The target was a DUF2249 domain-containing protein from Nitrobacteraceae.

Target sequence: MHGNAGLQKIIDVRQIARPMRHALIFDTFEQIGHEGSFDIVSDHNPRPLHYLFDVKYPGAFTWDYVESGPDVWRVRIGRAAVQSQAANPVTQAGHAGPLA

Starting nanobody, numbered sequentially along the chain: QVQLVESGGGLVQAGGSLRLSCVVSGSVFDINFMGWYRQAPGKQRELVAAITGRGKLIYVDSVKGRFTISKDNAKKTVYLQMNSLKPEDTADYFCNLNSFSRRLGNVWGQGTQVTVSS

Predicted structure:
Amino acid sequence: MHGNAGLQKIIDVRQIARPMRHALIFDTFEQIGHEGSFDIVSDHNPRPLHYLFDVKYPGAFTWDYVESGPDVWRVRIGRAAVQSQAANPVTQAGHAGPLA
Amino acid sequence: QVQLVESGGGLVQAGGSLRLSCVVSGSVFDINFMGWYRQAPGKQRELVAAITGRGKLIYVDSVKGRFTISKDNAKKTVYLQMNSLKPEDTADYFCNLNSFSRRLGNVWGQGTQVTVSS
Repeated sequence: MHGNAGLQKIIDVRQIARPMRHALIFDTFEQIGHEGSFDIVSDHNPRPLHYLFDVKYPGAFTWDYVESGPDVWRVRIGRAAVQSQAANPVTQAGHAGPLA
Repeated sequence: QVQLVESGGGLVQAGGSLRLSCVVSGSVFDINFMGWYRQAPGKQRELVAAITGRGKLIYVDSVKGRFTISKDNAKKTVYLQMNSLKPEDTADYFCNLNSFSRRLGNVWGQGTQVTVSS
């Protein structure tokens, strides 16, 4: 059966220098759409990154562990519907403004 | 289906310059980033420079001010301009494309050797 795991966008950051990991991850988050998500794959629990998301995007993201170590950590990061309109398809073309 | 072909490597004197090219063939969608990695003898492969889908340029500290990543969308080519080369830049250089598309995922080129003589 098709699911987000079969079609999920993945960034494996284990081969990326640590200072560049956050920049690439935040750029990816900014690039995804209203209902988008992506996974990161790491060799450590990305707690510092999680904290930075709380600071930069309070209430505006989701954080779900797909895999929780000890050797491989996979986190699904998505957009939450706090500041964006997660409109159903029937209203998408006729958006006049923010949700009431 | 997507292929990356690097070129432009070779032997160069310290202080010299080289320009690497990475030509992308095939249909590519939803690019997260493209980058150049290098692997020196006895070392792990490391990212050198990247250009993200939104156009942000990222460099490791050891190459800042000396290397420039750029792209030409019409030619489907990503470049690495390497100036002020040092013997420590000697490595195999690999082009990489990361796509949000599951079918493509992470695509690598074959590599091009850069040798900087003192």

All structures were computed, and effects on binding were inferred from those models rather than measured.

## Mutant 1: Gly55Asp, Lys56Leu, Arg102Pro

With Gly55Asp and Lys56Leu in CDR2 and Arg102Pro in CDR3, the nanobody came out ahead of the starting design in the prediction. Lys56 had only grazed target Ala23 and Asp27, whereas Leu56 rested against Asp27. Pro102 gave up arginine's hydrogen bond to the backbone of target Ala5 but stayed against Leu7. Position 55 made no lasting contact either way. Elsewhere, binder Asn32 gained side-chain and backbone hydrogen bonds to target Gln31. No replacement could be credited alone, and all three were carried forward.

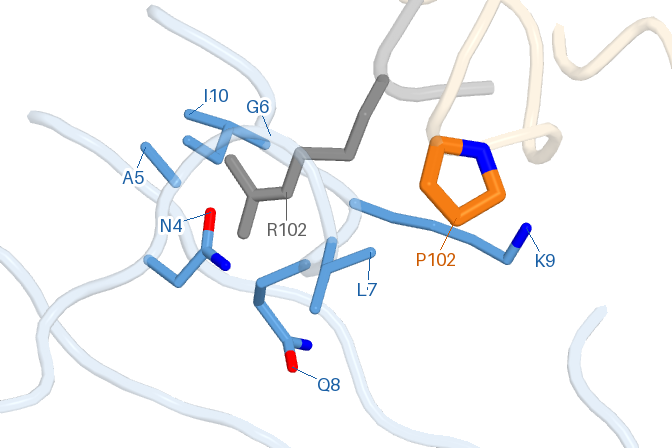
Arg102Pro beside target Asn4 through Ile10, with the old side chain gray, the new one orange and the target residues blue. Throughout, dashed lines are the polar contacts of just the one model drawn; the text follows the consensus of the predictions, so the two can differ.

## Mutant 2: Thr52Arg, Tyr59Leu, Pro102Leu

Together, Thr52Arg, Tyr59Leu and Pro102Leu were predicted to diminish binding greatly relative to the best design so far. Binder Thr52 had hydrogen-bonded to target Asp27, Tyr59 had brushed target Met20, and Pro102 had lain against target Leu7. The mutant could not be placed reliably, so its contacts were unknown. Arginine may have been too long for the threonine site despite its complementary charge.

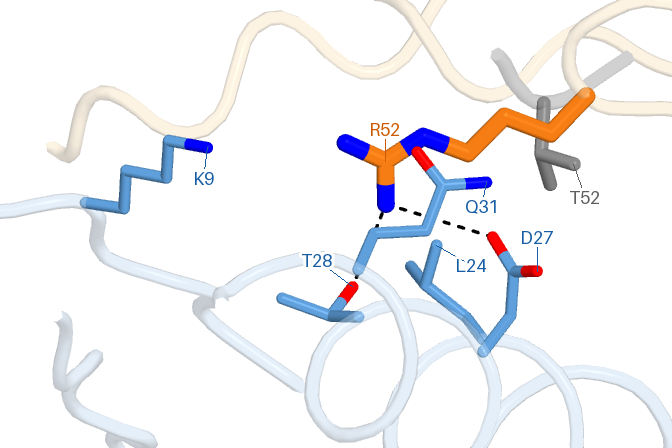
Thr52Arg with target Lys9, Leu24, Asp27, Thr28 and Gln31.

## Mutant 3: Phe29Ser, Leu56Lys, Asn106Thr

The combination of Phe29Ser, Leu56Lys and Asn106Thr came out behind mutant 1 in the prediction. Restoring lysine loosened the packing against target Asp27, Thr106 lost a faint contact with target Ile10, and position 29 had no stable partner before or after. Binder Asp30 gained a salt bridge to target Lys9, but Asn32 lost a hydrogen bond to target Gln31, and framework residues Tyr37 and Leu47 left target Gln15 and Ile16, respectively.

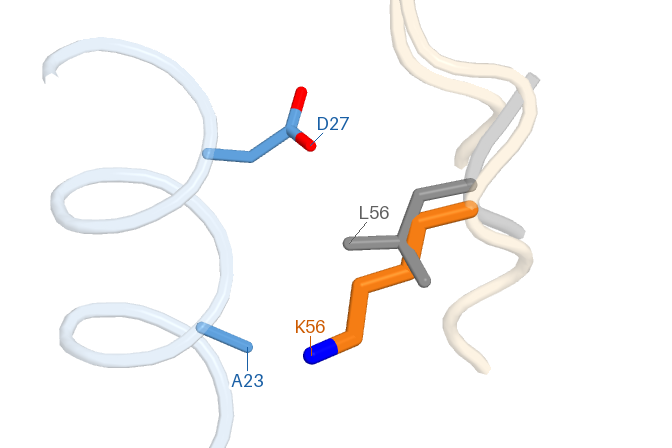
Leu56Lys beside target Ala23 and Asp27.

## Mutant 4: Phe33Arg, Gly53Ile, Asn98Asp

Phe33Arg, Gly53Ile and Asn98Asp were jointly predicted to diminish binding. Each nevertheless added contacts. Arg33 still lay against target Leu24 while forming a salt bridge to Asp27 and a hydrogen bond to Thr28. Ile53 pressed against target Gln31, and Asp98 paired with target Lys9. However, binder Asn32 lost its hydrogen bond to target Thr28 and its backbone bond to Gln31, and binder Tyr37 left target Gln15. The new charge pairs apparently did not repay those losses.

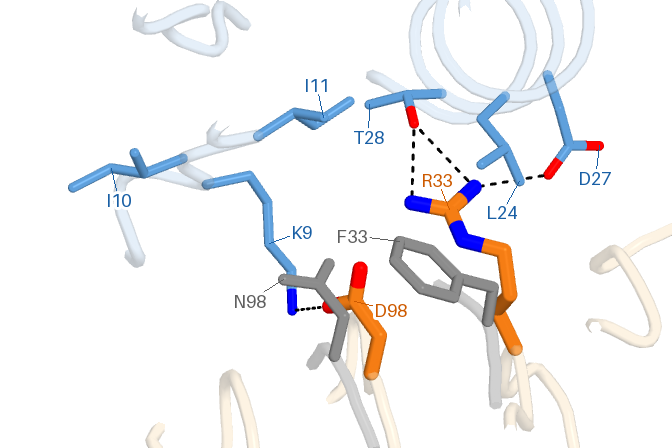
Phe33Arg and Asn98Asp among target residues including Lys9, Leu24, Asp27 and Thr28.

## Mutant 5: Thr52Gly, Arg54Ser, Phe100His

In the prediction, the mutant carrying Thr52Gly, Arg54Ser and Phe100His came out far behind. No trustworthy complex emerged. The replacements removed the Thr52 hydroxyl and Arg54 charge that had engaged target Asp27, along with the phenyl ring that had lain against target Lys9, Thr28, Gln31 and Ile32. Their individual costs could not be separated.

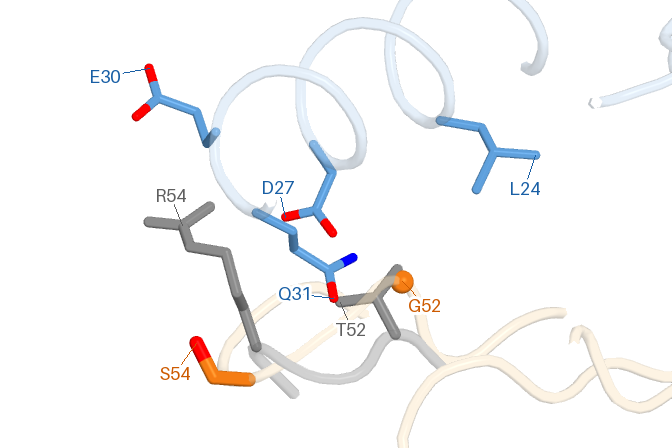
Arg54Ser and Thr52Gly, overlaid on the earlier design's pose, with target Leu24, Asp27, Glu30 and Gln31.

## Mutant 6: Leu56Glu, Ile58Gly, Phe100Tyr

Introducing Leu56Glu, Ile58Gly and Phe100Tyr was predicted to diminish binding sharply. The binding mode was uncertain, leaving only the old contacts as a guide. Glycine removed the side chain that had covered target Met20, Ala23 and Leu24, glutamate may have repelled target Asp27, and tyrosine added a hydroxyl to an already packed ring. Any of these could have contributed.

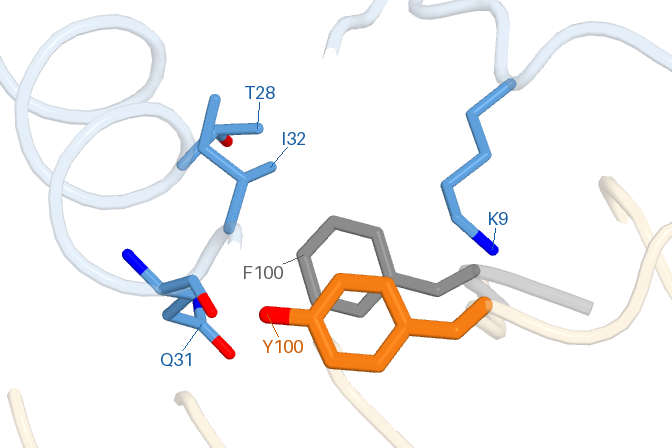
Phe100Tyr, overlaid on the earlier design's pose, with target Lys9, Thr28, Gln31 and Ile32.

## Mutant 7: Gly53Pro

Gly53Pro in CDR2 came out behind in the prediction. Glycine had just reached target Gln31, while proline had no persistent contact. The nanobody shifted: its Phe100 picked up target Ile11, but Asn32 lost its hydrogen bonds to target Gln31 and Thr52 lost its packing against target Asp27. Proline's restricted backbone may have disturbed a loop shape that glycine allowed.

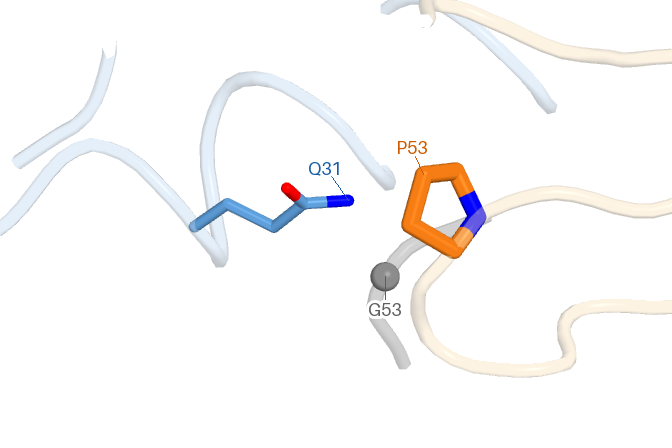
Gly53Pro near target Gln31.

## Mutant 8: Phe100Asp

The CDR3 replacement Phe100Asp was predicted to diminish binding greatly. Phenylalanine had hydrogen-bonded through its backbone to target Lys9 and nestled among Lys9, Thr28, Gln31 and Ile32. Aspartate gave no dependable arrangement. A short, charged group that is costly to strip of water probably suited this partly nonpolar patch poorly, even with a lysine nearby.

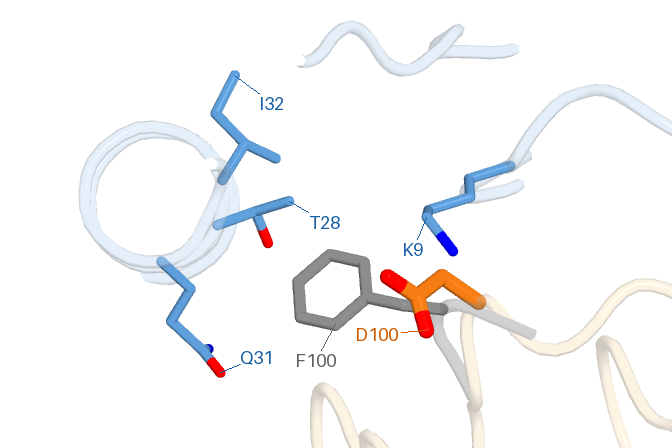
Phe100Asp, superimposed on the earlier design's pose, with target Lys9, Thr28, Gln31 and Ile32.

## Mutant 9: Phe100Leu

Phe100Leu was predicted to boost binding over mutant 1. Of phenylalanine's contacts, leucine kept only the packing against target Gln31, while binder Pro102 gained contact with target Gln8. A smaller hydrophobic side chain may have let CDR3 settle more comfortably, although the contacts alone did not explain the gain. Leu100 was kept, making this the best design so far.

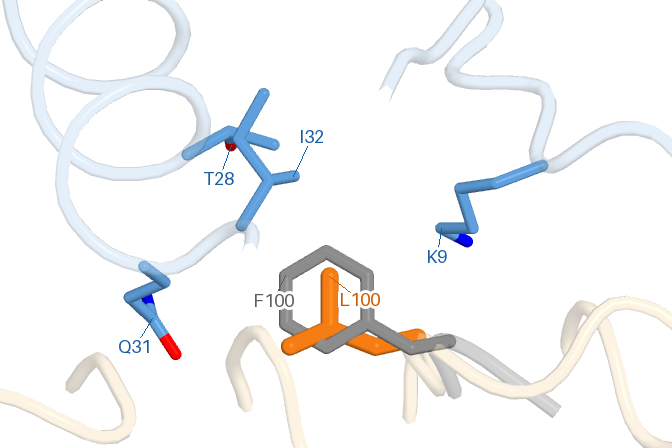
Phe100Leu with target Lys9, Thr28, Gln31 and Ile32.

## Mutant 10: Phe33Gln, Arg54Lys, Ile58Phe

With Phe33Gln, Arg54Lys and Ile58Phe, the design came out far behind mutant 9 in the prediction. Binder Phe33 and Ile58 had both covered target Leu24, and Arg54 had formed a salt bridge to target Asp27. The new complex was too uncertain to read. Making one Leu24 partner polar and the other bulkier may have spoiled the hydrophobic fit, though a cost from Lys54 could not be excluded.

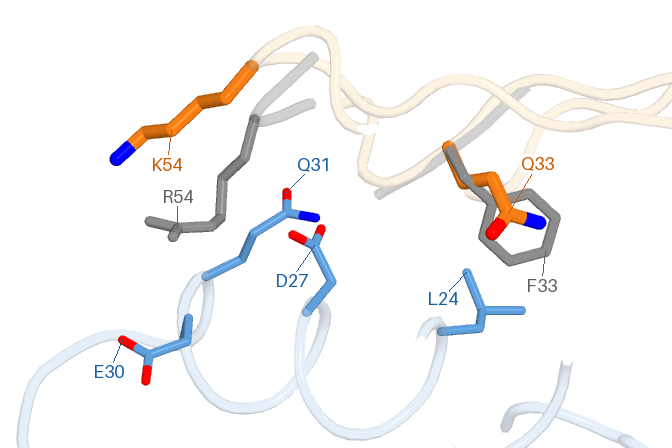
Arg54Lys and Phe33Gln, overlaid on the earlier design's pose, with target Leu24, Asp27, Glu30 and Gln31.

## Mutant 11: Leu56Lys

On its own, Leu56Lys was predicted to diminish binding greatly. Leucine had sat against target Asp27, which lysine only skimmed despite its opposite charge. The nanobody moved, and its Asn32 lost packing against target Thr28 and hydrogen bonding to Gln31. Binder Asp30, Phe33 and Thr52 found new contacts with target Lys9, Met20 and Leu24, respectively. The result suggested that leucine's packing helped hold the whole binder in position.

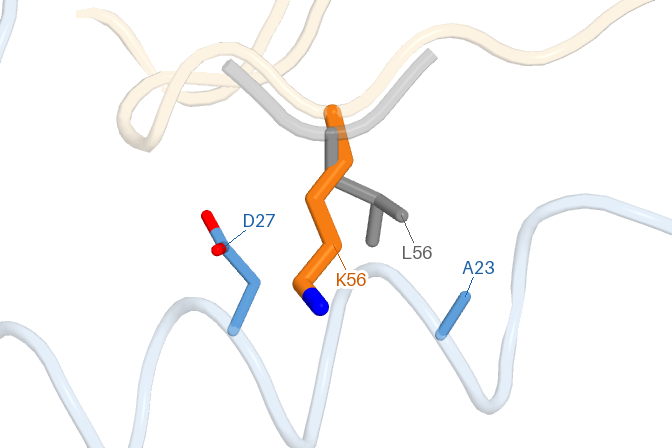
Leu56Lys with target Ala23 and Asp27.

## Mutant 12: Asn32Ile

Asn32Ile in CDR1 came out far behind in the prediction. Asparagine had hydrogen-bonded to target Thr28 and Gln31, also reaching the latter through its backbone. Isoleucine lay against target Ile11 and Thr28 but made none of those bonds. Nonpolar contact appeared to be a poor substitute for an amide that could satisfy the target's polar groups.

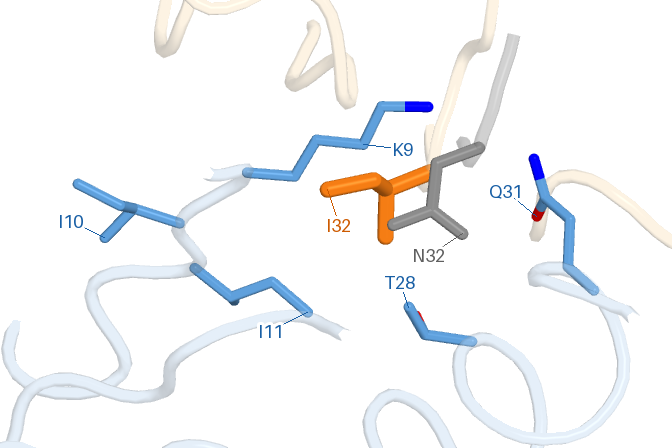
Asn32Ile with target Lys9, Ile10, Ile11, Thr28 and Gln31.

## Mutant 13: Gly53Pro

Gly53Pro, now in the design carrying Leu100, was predicted to diminish binding by a large margin. Both glycine and proline grazed target Gln31, but the binder changed position. Its Asn32 lost packing against target Thr28 and hydrogen bonds to Gln31, while Asp30 paired with target Lys9 and Phe33 reached target Ile16 and Met20. As in mutant 7, the cost seemed to come from backbone geometry.

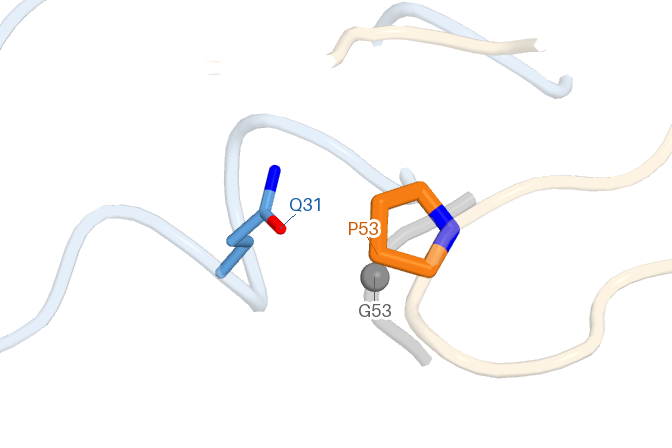
Gly53Pro beside target Gln31.

## Mutant 14: Leu56His

The Leu56His mutant came out far behind the best design so far in the prediction. Like lysine, histidine made only glancing contact with target Asp27. The binder slipped, with the same contact gains and losses as described for mutant 13. Neither polar side chain seemed able to reproduce leucine's fit against the target helix.

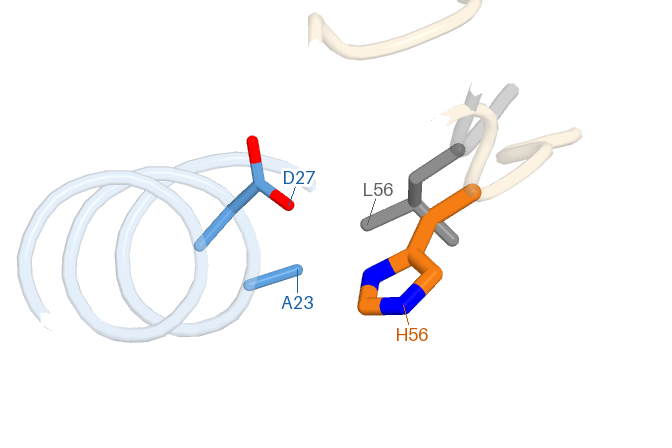
Leu56His beside target Ala23 and Asp27.

## Mutant 15: Phe33Ile

Phe33Ile was predicted to diminish binding. Isoleucine kept contact with target Leu24 and added Met20, but the nanobody shifted. Its Asp30 paired with target Lys9, Leu100 formed a backbone-to-backbone hydrogen bond with target Ile10, and Asn32 traded its packing against target Thr28 and bonds to Gln31 for contact with Leu24. Hydrophobicity alone appeared insufficient at position 33, where the flat ring probably helped set the orientation.

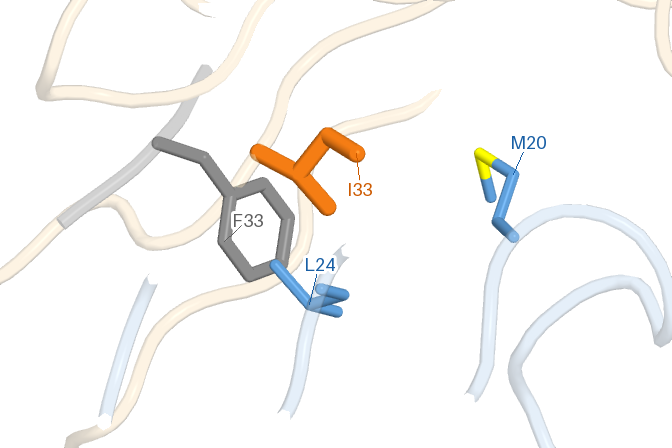
Phe33Ile with target Met20 and Leu24.

## Mutant 16: Arg54Asn

Arg54Asn came out ahead of mutant 9 in the prediction. Arginine had stretched across target Asp27, Glu30 and Gln31, with a salt bridge to Asp27. Asparagine engaged only Asp27, through packing and a hydrogen bond. Binder Asn32 lost its side-chain bond to target Gln31 but kept the backbone one, and gained packing and a hydrogen bond with target Lys9. A compact polar residue may have fitted better than a long, flexible one. Asn54 was retained in the best design so far.

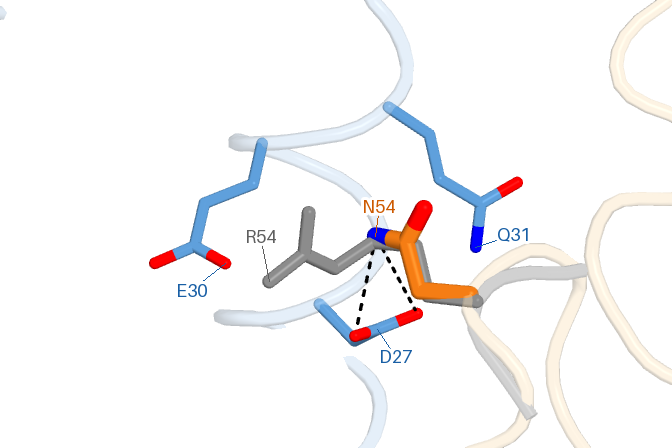
Arg54Asn with target Asp27, Glu30 and Gln31.

## Mutant 17: Phe29Ser

Relative to mutant 16, Phe29Ser was predicted to diminish binding greatly. Neither residue made lasting contact with the target, yet the binder moved. Its Asn32 lost its hold on target Lys9 and its backbone bond to Gln31, while binder Asp30 and Leu100 took up Lys9 and binder Asn54 met Gln31. Phe29 may have supported CDR1 from within the nanobody, positioning Asn32 indirectly.

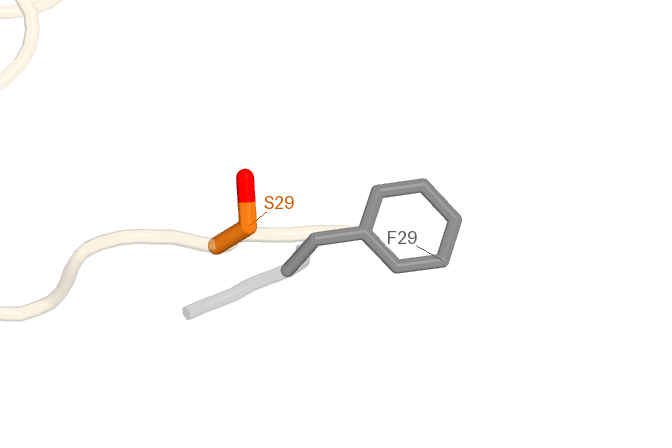
Phe29Ser, with no target residue near enough to be drawn.

## Mutant 18: Thr52Phe

In the prediction, Thr52Phe came out far behind. Threonine had fitted against target Asp27 and hydrogen-bonded to it, whereas the mutant had no credible placement. A bulky ring without a hydroxyl probably both crowded the site and removed the bond, consistent with the combinations containing Arg52 or Gly52.

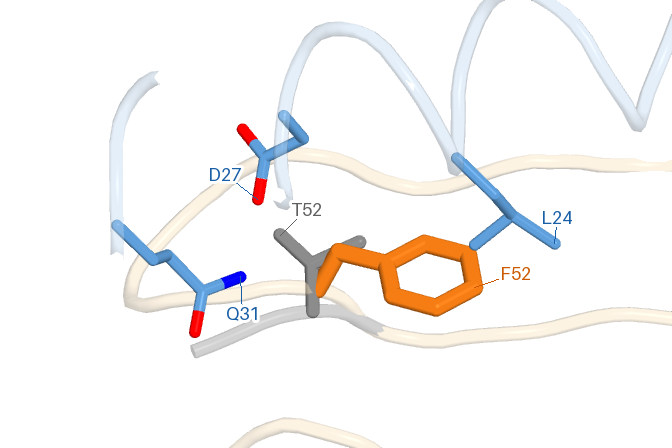
Thr52Phe, overlaid on the earlier design's pose, with target Leu24, Asp27 and Gln31.

## The final design

Mutant 16 was the best overall and came out far ahead of the starting nanobody in the prediction, with a confidently modelled interface. It carried Arg54Asn, Gly55Asp, Lys56Leu, Phe100Leu and Arg102Pro.

Final sequence: QVQLVESGGGLVQAGGSLRLSCVVSGSVFDINFMGWYRQAPGKQRELVAAITGNDLLIYVDSVKGRFTISKDNAKKTVYLQMNSLKPEDTADYFCNLNSLSPRLGNVWGQGTQVTVSS

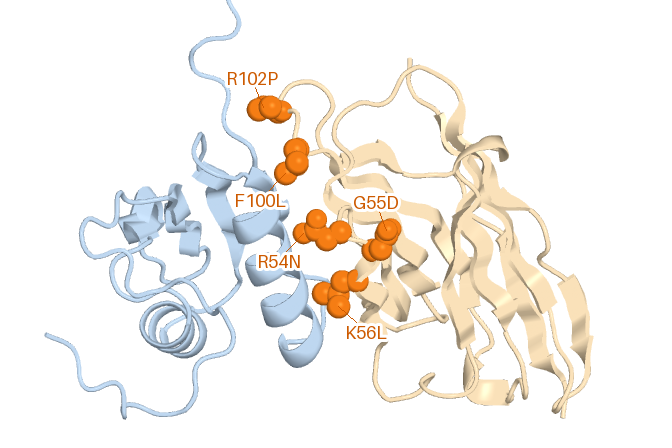
The whole final complex, with the target pale blue, the binder pale orange and side chains that differ from the start as orange spheres.

## What this target wants from a binder

The predictions favored a close fit around target Asp27, with compact hydrogen-bonding residues at binder positions 52 and 54 (threonine and asparagine), glycine between them and leucine at 56. They also favored asparagine at 32, bonded to target Lys9, Thr28 and Gln31, and phenylalanine at 29, probably as its indirect support.

Hydrophobic cover for target Met20, Ala23 and Leu24 came from the aromatic Phe33 and aliphatic Ile58 of the binder, helped by framework Leu47 and Val60. Framework Tyr37, Arg45 and Leu47 also met target Gln15. In CDR3, leucine was preferred at 100, Asn98 and Ser99 hydrogen-bonded to target Lys9, and Pro102 lay along target Leu7 to Lys9. The separate contributions of binder Asp55, Ile58 and Pro102 were never isolated.

The predictions argued against bulk at binder position 52, proline at 53, lysine or histidine at 56, isoleucine at 32 or 33, serine at 29 and aspartate at 100. Extra salt bridges were a poor guide, since the one between binder Asp30 and target Lys9 was gained only by mutants that fell behind. Keeping the backbone hydrogen bond from binder Asn32 to target Gln31 was a feature shared by every design that came out ahead.